Side-chain swaps in a minibinder against a Bacillota outer membrane protein

The target was an outer membrane protein from Bacillota, possibly a single domain of it: MKLTKKLTTLAIVGAISATTAVASAANIGLVQMSQVVNSYPGYGALDMKMQQVDAQYRPQIEKKMQEIDKIKDQAQAEAEFNKSVAPLLQKENDEVNKIAQPMMQNIHNAIESVRVEKKMDVVLDDPYTIRAADANSNVENITDEVIKRLKK

The starting binder was: VSEGETEEEIADRYRRQRRLMIDLLKYALAVKYGPAFVDSASDDDLDAILDAVLEAMGGLDVAEPDAVDRVRRFLMFALVNG

Folding the sequences together gives this model.
Amino acid sequence: MKLTKKLTTLAIVGAISATTAVASAANIGLVQMSQVVNSYPGYGALDMKMQQVDAQYRPQIEKKMQEIDKIKDQAQAEAEFNKSVAPLLQKENDEVNKIAQPMMQNIHNAIESVRVEKKMDVVLDDPYTIRAADANSNVENITDEVIKRLKK
Amino acid sequence: VSEGETEEEIADRYRRQRRLMIDLLKYALAVKYGPAFVDSASDDDLDAILDAVLEAMGGLDVAEPDAVDRVRRFLMFALVNG
């Protein structure tokens, strides 16, 4: 699974769960994170490493989930999931995050650099988070500026 | 839909696989938003969120034999940037 698809997935889950009104900040930056990650130098190598981690954990997780599928009682099935599957998910997630962390730190630093330079009050990484804004708010997409900083 | 399955067997697989998908969703939401978010969510809230996830995946058929693993991968790799 590619990191770009994971970022798109996160944005969708966030939008579904979000009910947040935007703060009354005067200057708002928007960053399309999937585009930033897809354009990150060395993304392909990171993606390959993360896919290798998935290949390591998938058979173990699939086996446990197949065993849980046989449990008829819902409460027992959930308890077994939390006991046997959730720890494997945590280990996989920790390894994937370790691989992605240097890239995410560089992206964060680039976003903060652009935010400070443009004197923005906040930068949001999901346009669906903006459900309402003060008519006087300025909203600027800074995706290309962030990408430009990461290439050097 | 597997060859040779009755409608009752398909419905039973749907219910079991959907149950596992809810467990996966609760895990992912707890990691992303904290366990208090999950504790405050009703069963109807969780069902609605899962339905939206399935639609985002292109209307995934819950009864498909690999559906649970596809949802697992969808949700777990979404957390990498949280």
């Amino acid at each position: 699974m590619k990191l770009t698809k994971k970022l798109t997935t996160l944005a969708i889950v966030g939008a579904i769960s979000a009910t947040t009104a935007v703060a009354s900040a005067a200057n708002i930056g928007l960053v399309q994170m999937s585009q930033v990650v897809n354009s990150y130098p060395g993304y392909g190598a990171l993606d390959m490493k993360m896919q290798q981690v998935d290949a390591q954990y998938r058979p173990q997780i699939e086996k446990k989930m197949q065993e849980i599928d046989k449990i008829k009682d819902q409460a027992q099935a959930e308890a077994e999931f939390n006991k046997s599957v959730a720890p494997l998910l945590q280990k996989e997630n920790d390894e994937v995050n370790k691989i992605a962390q240097p890239m995410m730190q560089n992206i964060h630093n680039a976003i903060e650099s652009v935010r400070v330079e443009k004197k923005m009050d906040v930068v949001l990484d999901d346009p669906y988070t903006i459900r309402a804004a003060d008519a006087n708010s300025n909203v600027e997409n800074i995706t290309d500026e962030v990408i430009k900083r990461l290439k050097k | 839909v597997s060859e040779g399955e009755t409608e009752e067997e398909i419905a039973d697989r749907y219910r079991r696989q959907r149950r596992l998908m809810i467990d996966l969703l609760k895990y992912a939401l707890a990691v992303k938003y904290g366990p208090a978010f999950v504790d405050s969510a009703s069963d109807d809230d969780l069902d609605a969120i899962l339905d939206a996830v399935l639609e985002a995946m292109g209307g995934l058929d819950v009864a498909e034999p690999d559906a649970v693993d596809r949802v697992r991968r969808f949700l777990m790799f979404a957390l990498v940037n949280g």

All structures here were modeled, so read every effect on binding as a prediction rather than a measurement.

For the D23Y+K32Y+R73E mutant, predicted binding improved greatly, and it became the current lead. In the binder's first helix, Asp23 had faced the like-charged target Glu78. Tyr23 instead nestled against target Ile68, Ala77, Glu78 and Phe81 and hydrogen-bonded to the Gln74 backbone. Binder Tyr32 made no lasting contact, and R73E, in the fourth helix, turned a salt bridge with target Asp54 into a like-charge pairing. The new packing at binder Tyr23 could have explained the gain, but none of the three swaps was tested alone.

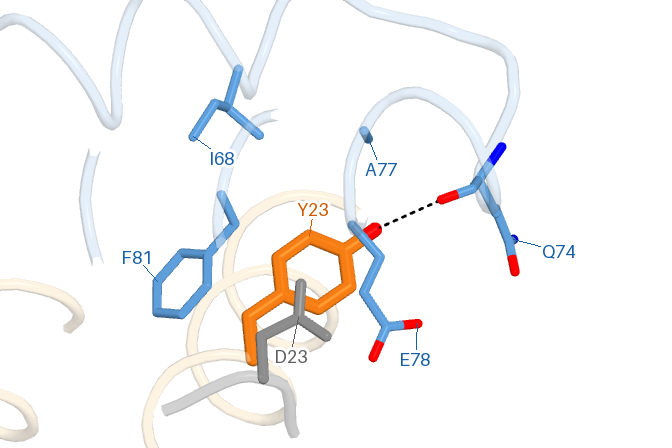
D23Y, with the old side chain gray, the new one orange, and target Ile68, Gln74, Ala77, Glu78 and Phe81 blue. Each close-up shows one of several predicted models, with close polar atoms joined by dashes; only those that persist from model to model count as bonds in the text.

Predicted binding after A52E+R72G+L79F was far worse than the current lead's, with no reliable bound arrangement. Binder Arg72 had formed salt bridges with target Asp54 and Glu92 and lain against Ile61 and Leu89, while the other swapped residues made little or no contact. Glycine offers neither charge nor bulk and can destabilize a helix, making R72G the main suspect.

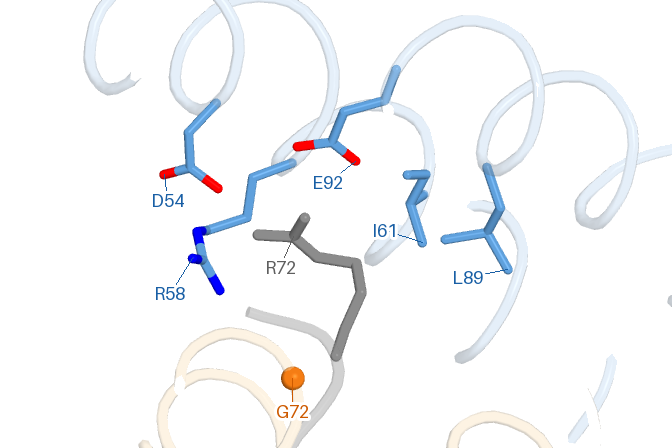
R72G with target Asp54, Arg58, Ile61, Leu89 and Glu92.

D45E+A48I+I49L: no real change in predicted binding. In the binder's third helix, positions 45 and 48 had no sustained contact, and position 49 merely went from grazing target Leu7 to grazing Val13.

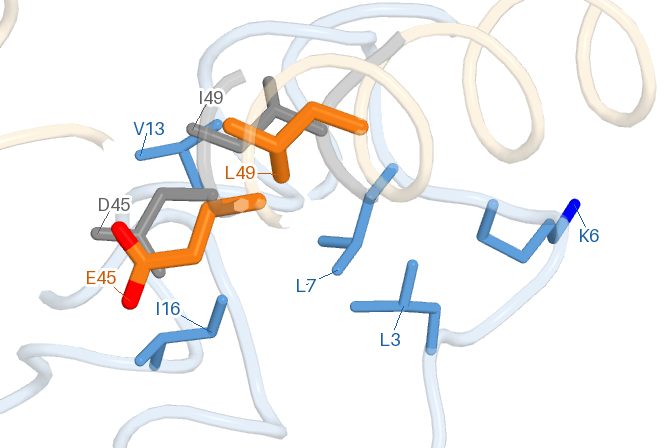
I49L and D45E with target Leu3, Lys6, Leu7, Val13 and Ile16.

R16M came out looser than the current lead in the predictions. Binder Arg16, in the first helix, had both rested against target Asp69 and formed a salt bridge with it. Neutral methionine kept only the packing, which suggested that the positive charge mattered.

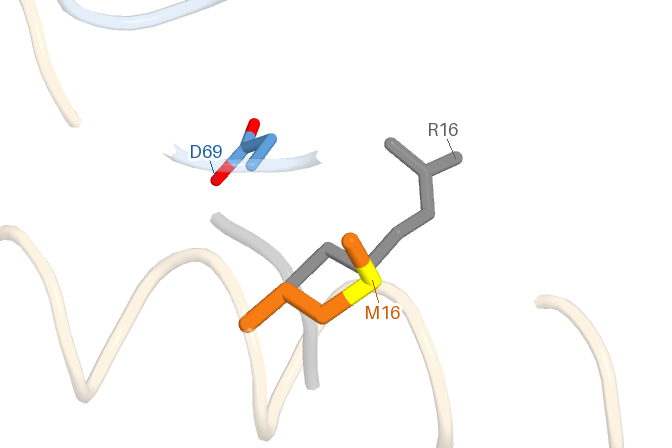
R16M with target Asp69.

After V68T, the binder was expected to bind as before. Valine and the similarly sized but polar threonine both just brushed target Met65 from the fourth helix, so little seemed to depend on this side chain.

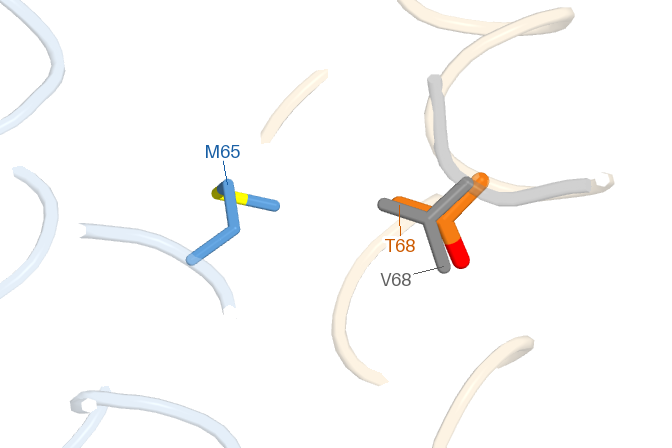
V68T with target Met65.

For the Y23F+A48S+G58S mutant, computed binding stayed about the same. Binder Phe23 kept the ring's packing against target Ile68, Ala77, Glu78 and Phe81 but lost the hydrogen bond to the Gln74 backbone. As the new serines hardly engaged the target, the ring appeared to matter more than its hydroxyl.

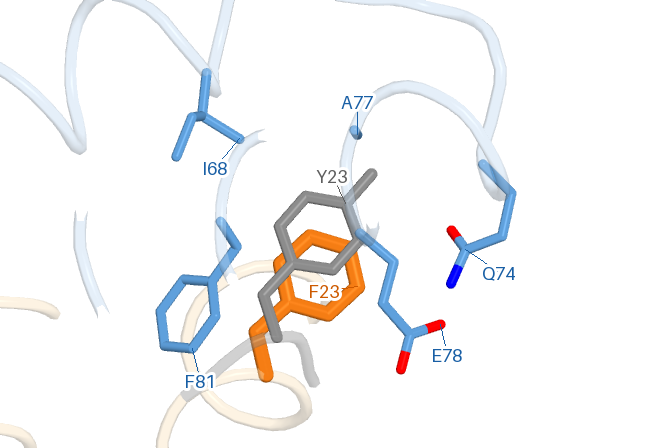
Y23F with target Ile68, Gln74, Ala77, Glu78 and Phe81.

Modeled binding after Y27N was much worse than the current lead's, and the binder could not be placed with confidence. Its first-helix Tyr27 had covered target Phe81, Ala86 and Leu89 and hydrogen-bonded to Gln90. Asparagine was presumably too short and polar for that hydrophobic patch.

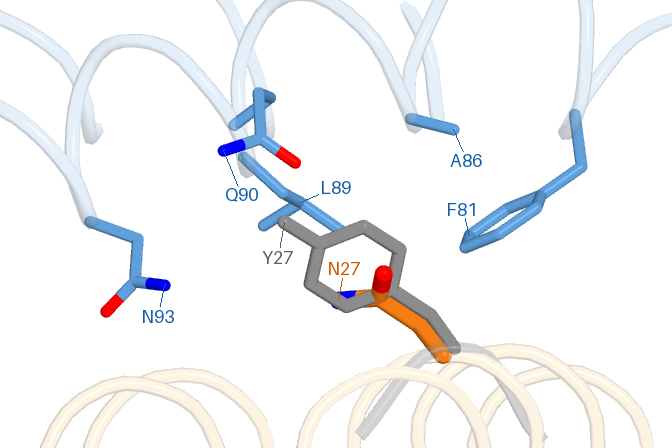
Y27N, overlaid on the current lead's pose, with target Phe81, Ala86, Leu89, Gln90 and Asn93.

Y23H+V31K+M76R: a far worse binder, by prediction. Binder His23 lost tyrosine's contacts with target Ile68 and Gln74, and nearby binder Arg19 left the backbone of target Ile68 and Ile71 for a salt bridge with Asp69. Binder Arg76 gave up methionine's packing against target Leu89 but paired with Asp54 and Glu92, while binder Lys31 hydrogen-bonded to target Gln90. The new polar contacts apparently did not repay the losses, though no single swap could be blamed.

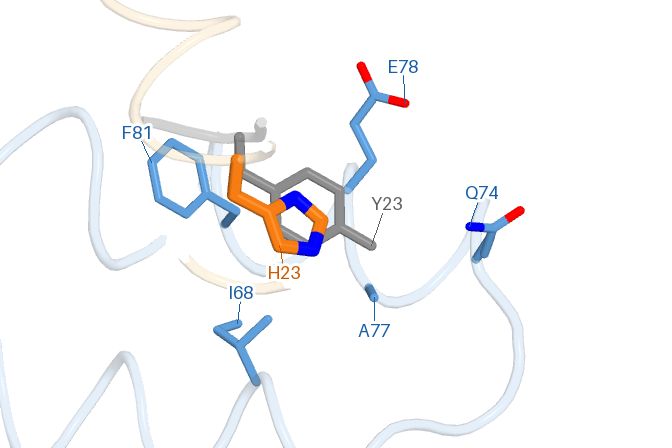
Y23H with target Ile68, Gln74, Ala77, Glu78 and Phe81.

Y27W was predicted to be tighter than the current lead and replaced it. Binder Trp27 gave up hydrogen bonding to target Gln90, but still covered Phe81, Ala86 and Leu89 and now reached Asn93. Binder Met76 also gained packing against target Glu92 and Asn93, while binder Arg19 lost its packing against target Gln74. Broader coverage by the larger ring seemed to outweigh what was lost.

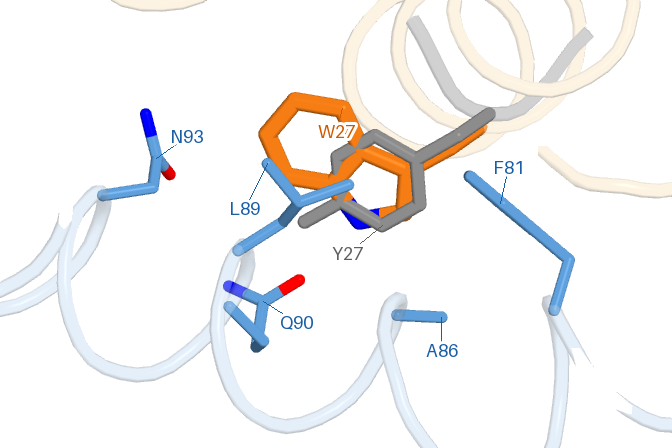
Y27W with target Phe81, Ala86, Leu89, Gln90 and Asn93.

After Y33L+D69Y+F77H, the binder was predicted to bind more loosely, and it shifted on the target. In its fourth helix, Phe77 had sat against target Met50, Gln51, Asp54 and Val96, whereas His77 held no stable contact. Binder Tyr69 traded aspartate's salt bridge with target Arg58 for a hydrogen bond to Asp54, and binder position 33 lost only a faint touch on target Leu10. Either fourth-helix swap could have explained the decline.

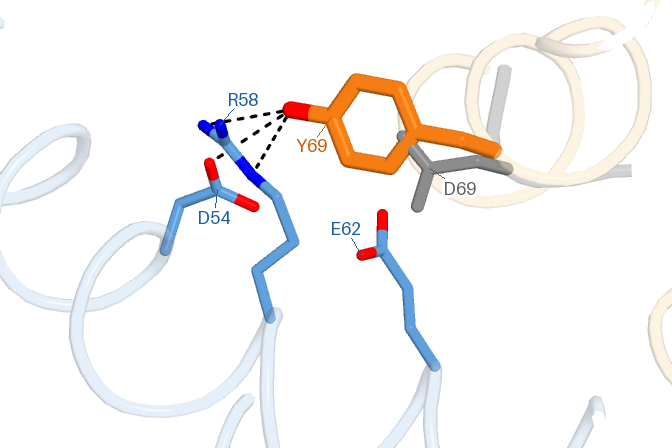
D69Y with target Asp54, Arg58 and Glu62.

For the R16E mutant, modeled binding deteriorated sharply. The salt bridge with target Asp69 became a meeting of negative charges, and the binder moved. Its Arg19 lost a hydrogen bond to the target Ile68 backbone, and its Trp27 came off target Phe81. Repulsion would explain why this swap cost more than neutral methionine had.

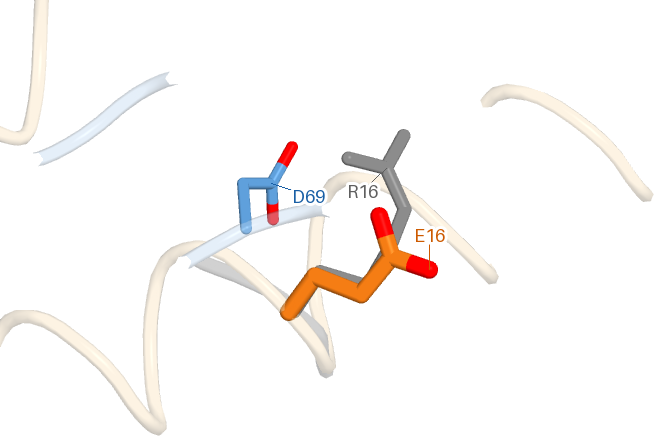
R16E with target Asp69.

Predicted binding after L29I was on par with the current lead's. Binder Leu29, in the first helix, had no regular partner, and the equally hydrophobic isoleucine only skimmed target Val13.

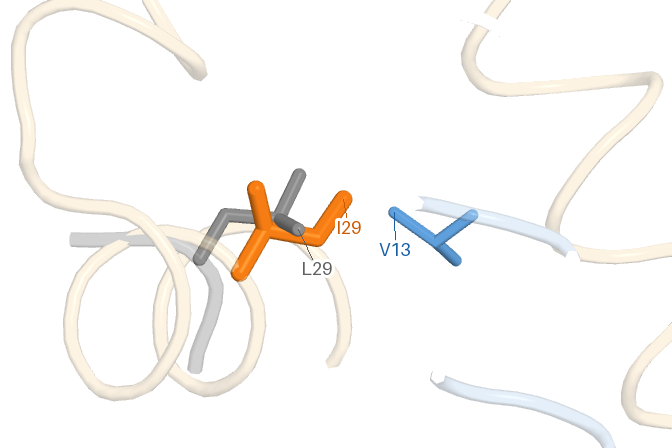
L29I with target Val13.

Y33Q: essentially no change in expected binding. This first-helix position exchanged a glancing contact with target Leu10 for a hydrogen bond to Ser17, which may have been worth little more than bonding to water.

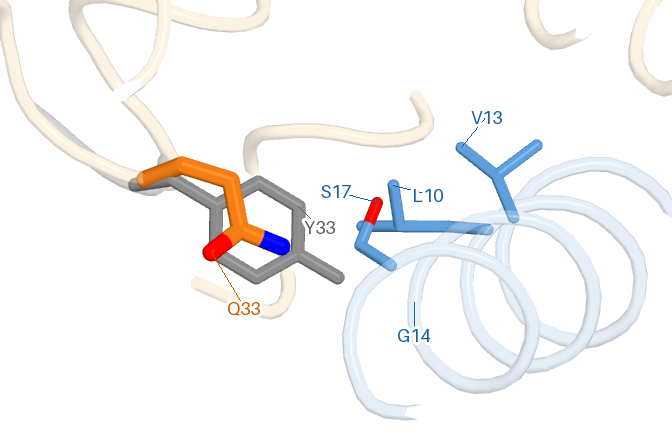
Y33Q with target Leu10, Val13, Gly14 and Ser17.

V31L was indistinguishable from the current lead in predicted binding. Despite its extra length, leucine at this first-helix position touched target Gln90 and Asn93 as lightly as valine had.

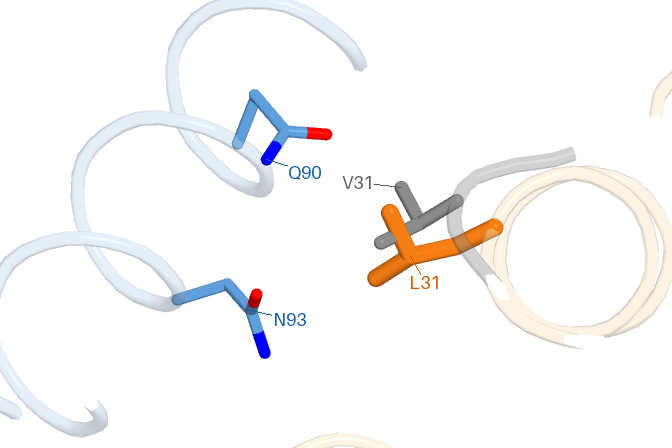
V31L with target Gln90 and Asn93.

After M76N, the binder was expected to bind less tightly. Its fourth-helix Met76 had lain along target Leu89, Glu92 and Asn93. Asparagine hydrogen-bonded to Glu92 and Asn93 but no longer reached Leu89, suggesting that a long nonpolar side chain was worth more here than added hydrogen bonds.

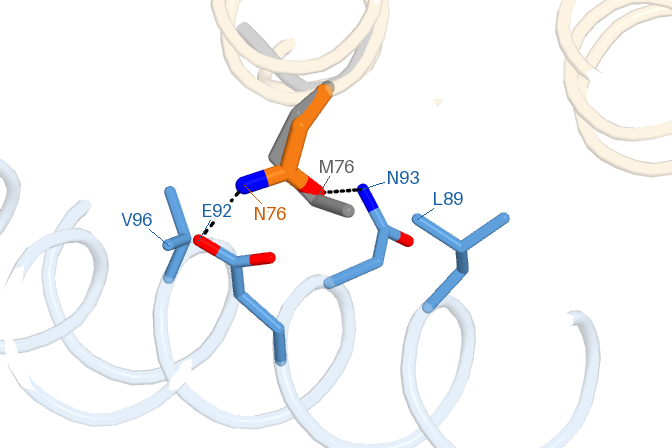
M76N with target Leu89, Glu92, Asn93 and Val96.

For the F37H+A56Q+V80Q mutant, predicted binding weakened. Binder position 37 stayed out of contact, binder Gln56 picked up target Ile12, and binder Gln80 still touched target Val96. However, the binder shifted, and its Phe77 lost contact with target Asp54. A polar amide against target Val96 may have fitted poorly, but the contacts did not settle the cause.

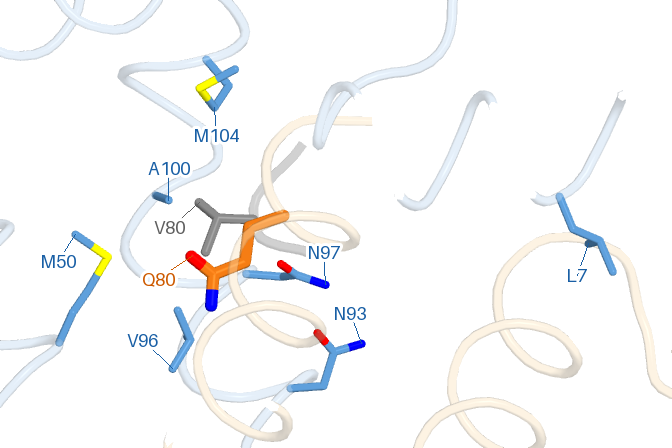
V80Q with target residues including Met50, Asn93, Val96, Asn97 and Ala100.

Computed binding after R16E+Y32L+F74N was far worse than the current lead's, and no trustworthy complex emerged. Binder Tyr32 and Phe74 had made no consistent target contact. R16E had been very costly alone, so reversing the charge opposite target Asp69 was plausibly enough, although the other swaps may have contributed.

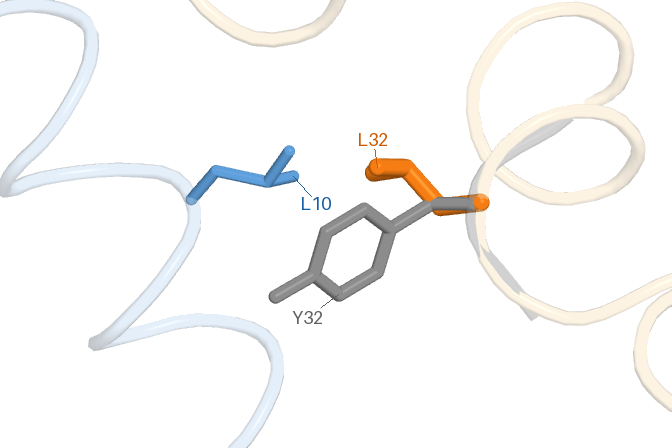
Y32L, overlaid on the current lead's pose, with target Leu10.

The best design overall carried D23Y+Y27W+K32Y+R73E. Its interface was modeled with confidence, and it was predicted to bind far better than the starting binder: VSEGETEEEIADRYRRQRRLMIYLLKWALAVYYGPAFVDSASDDDLDAILDAVLEAMGGLDVAEPDAVDRVREFLMFALVNG

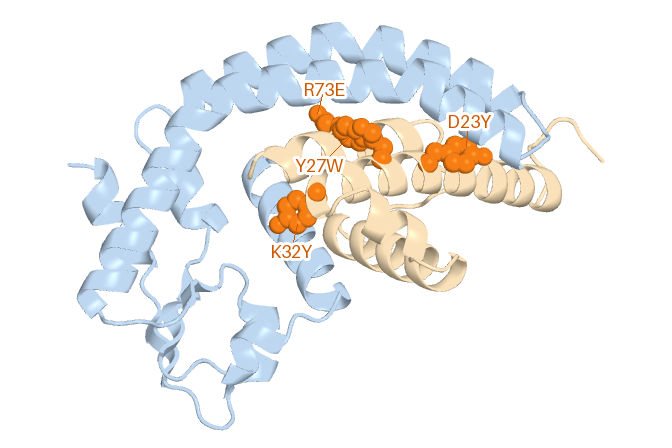
The final complex, with the target pale blue, the binder pale orange, and the D23Y+Y27W+K32Y+R73E side chains as orange spheres.

For this target, the predictions favored large aromatic side chains on the binder's first helix. Tyrosine or phenylalanine suited position 23, against target Ala77, Glu78 and Phe81, and tryptophan did best at 27, over target Phe81, Ala86 and Leu89. Arginine was preferred at 16, opposite target Asp69. Around them, binder Leu20 and Leu24 supplied packing, Arg19 backbone hydrogen bonds and Lys26 a salt bridge, though none was varied.

On the binder's fourth helix, the predictions favored methionine at 76, reaching target Leu89. Less certainly, since they changed only in combined mutants, the binder did better keeping Arg72 beside target Asp54 and Glu92, its own Asp69 beside target Arg58, and its hydrophobic Phe77 and Val80 against target Val96. Binder positions 29, 31, 33 and 68 tolerated the single swaps tried. The changes to avoid, by these predictions, were removing or reversing the charge at 16 and replacing well-packed aromatic or nonpolar side chains with polar ones, even where those offered new hydrogen bonds.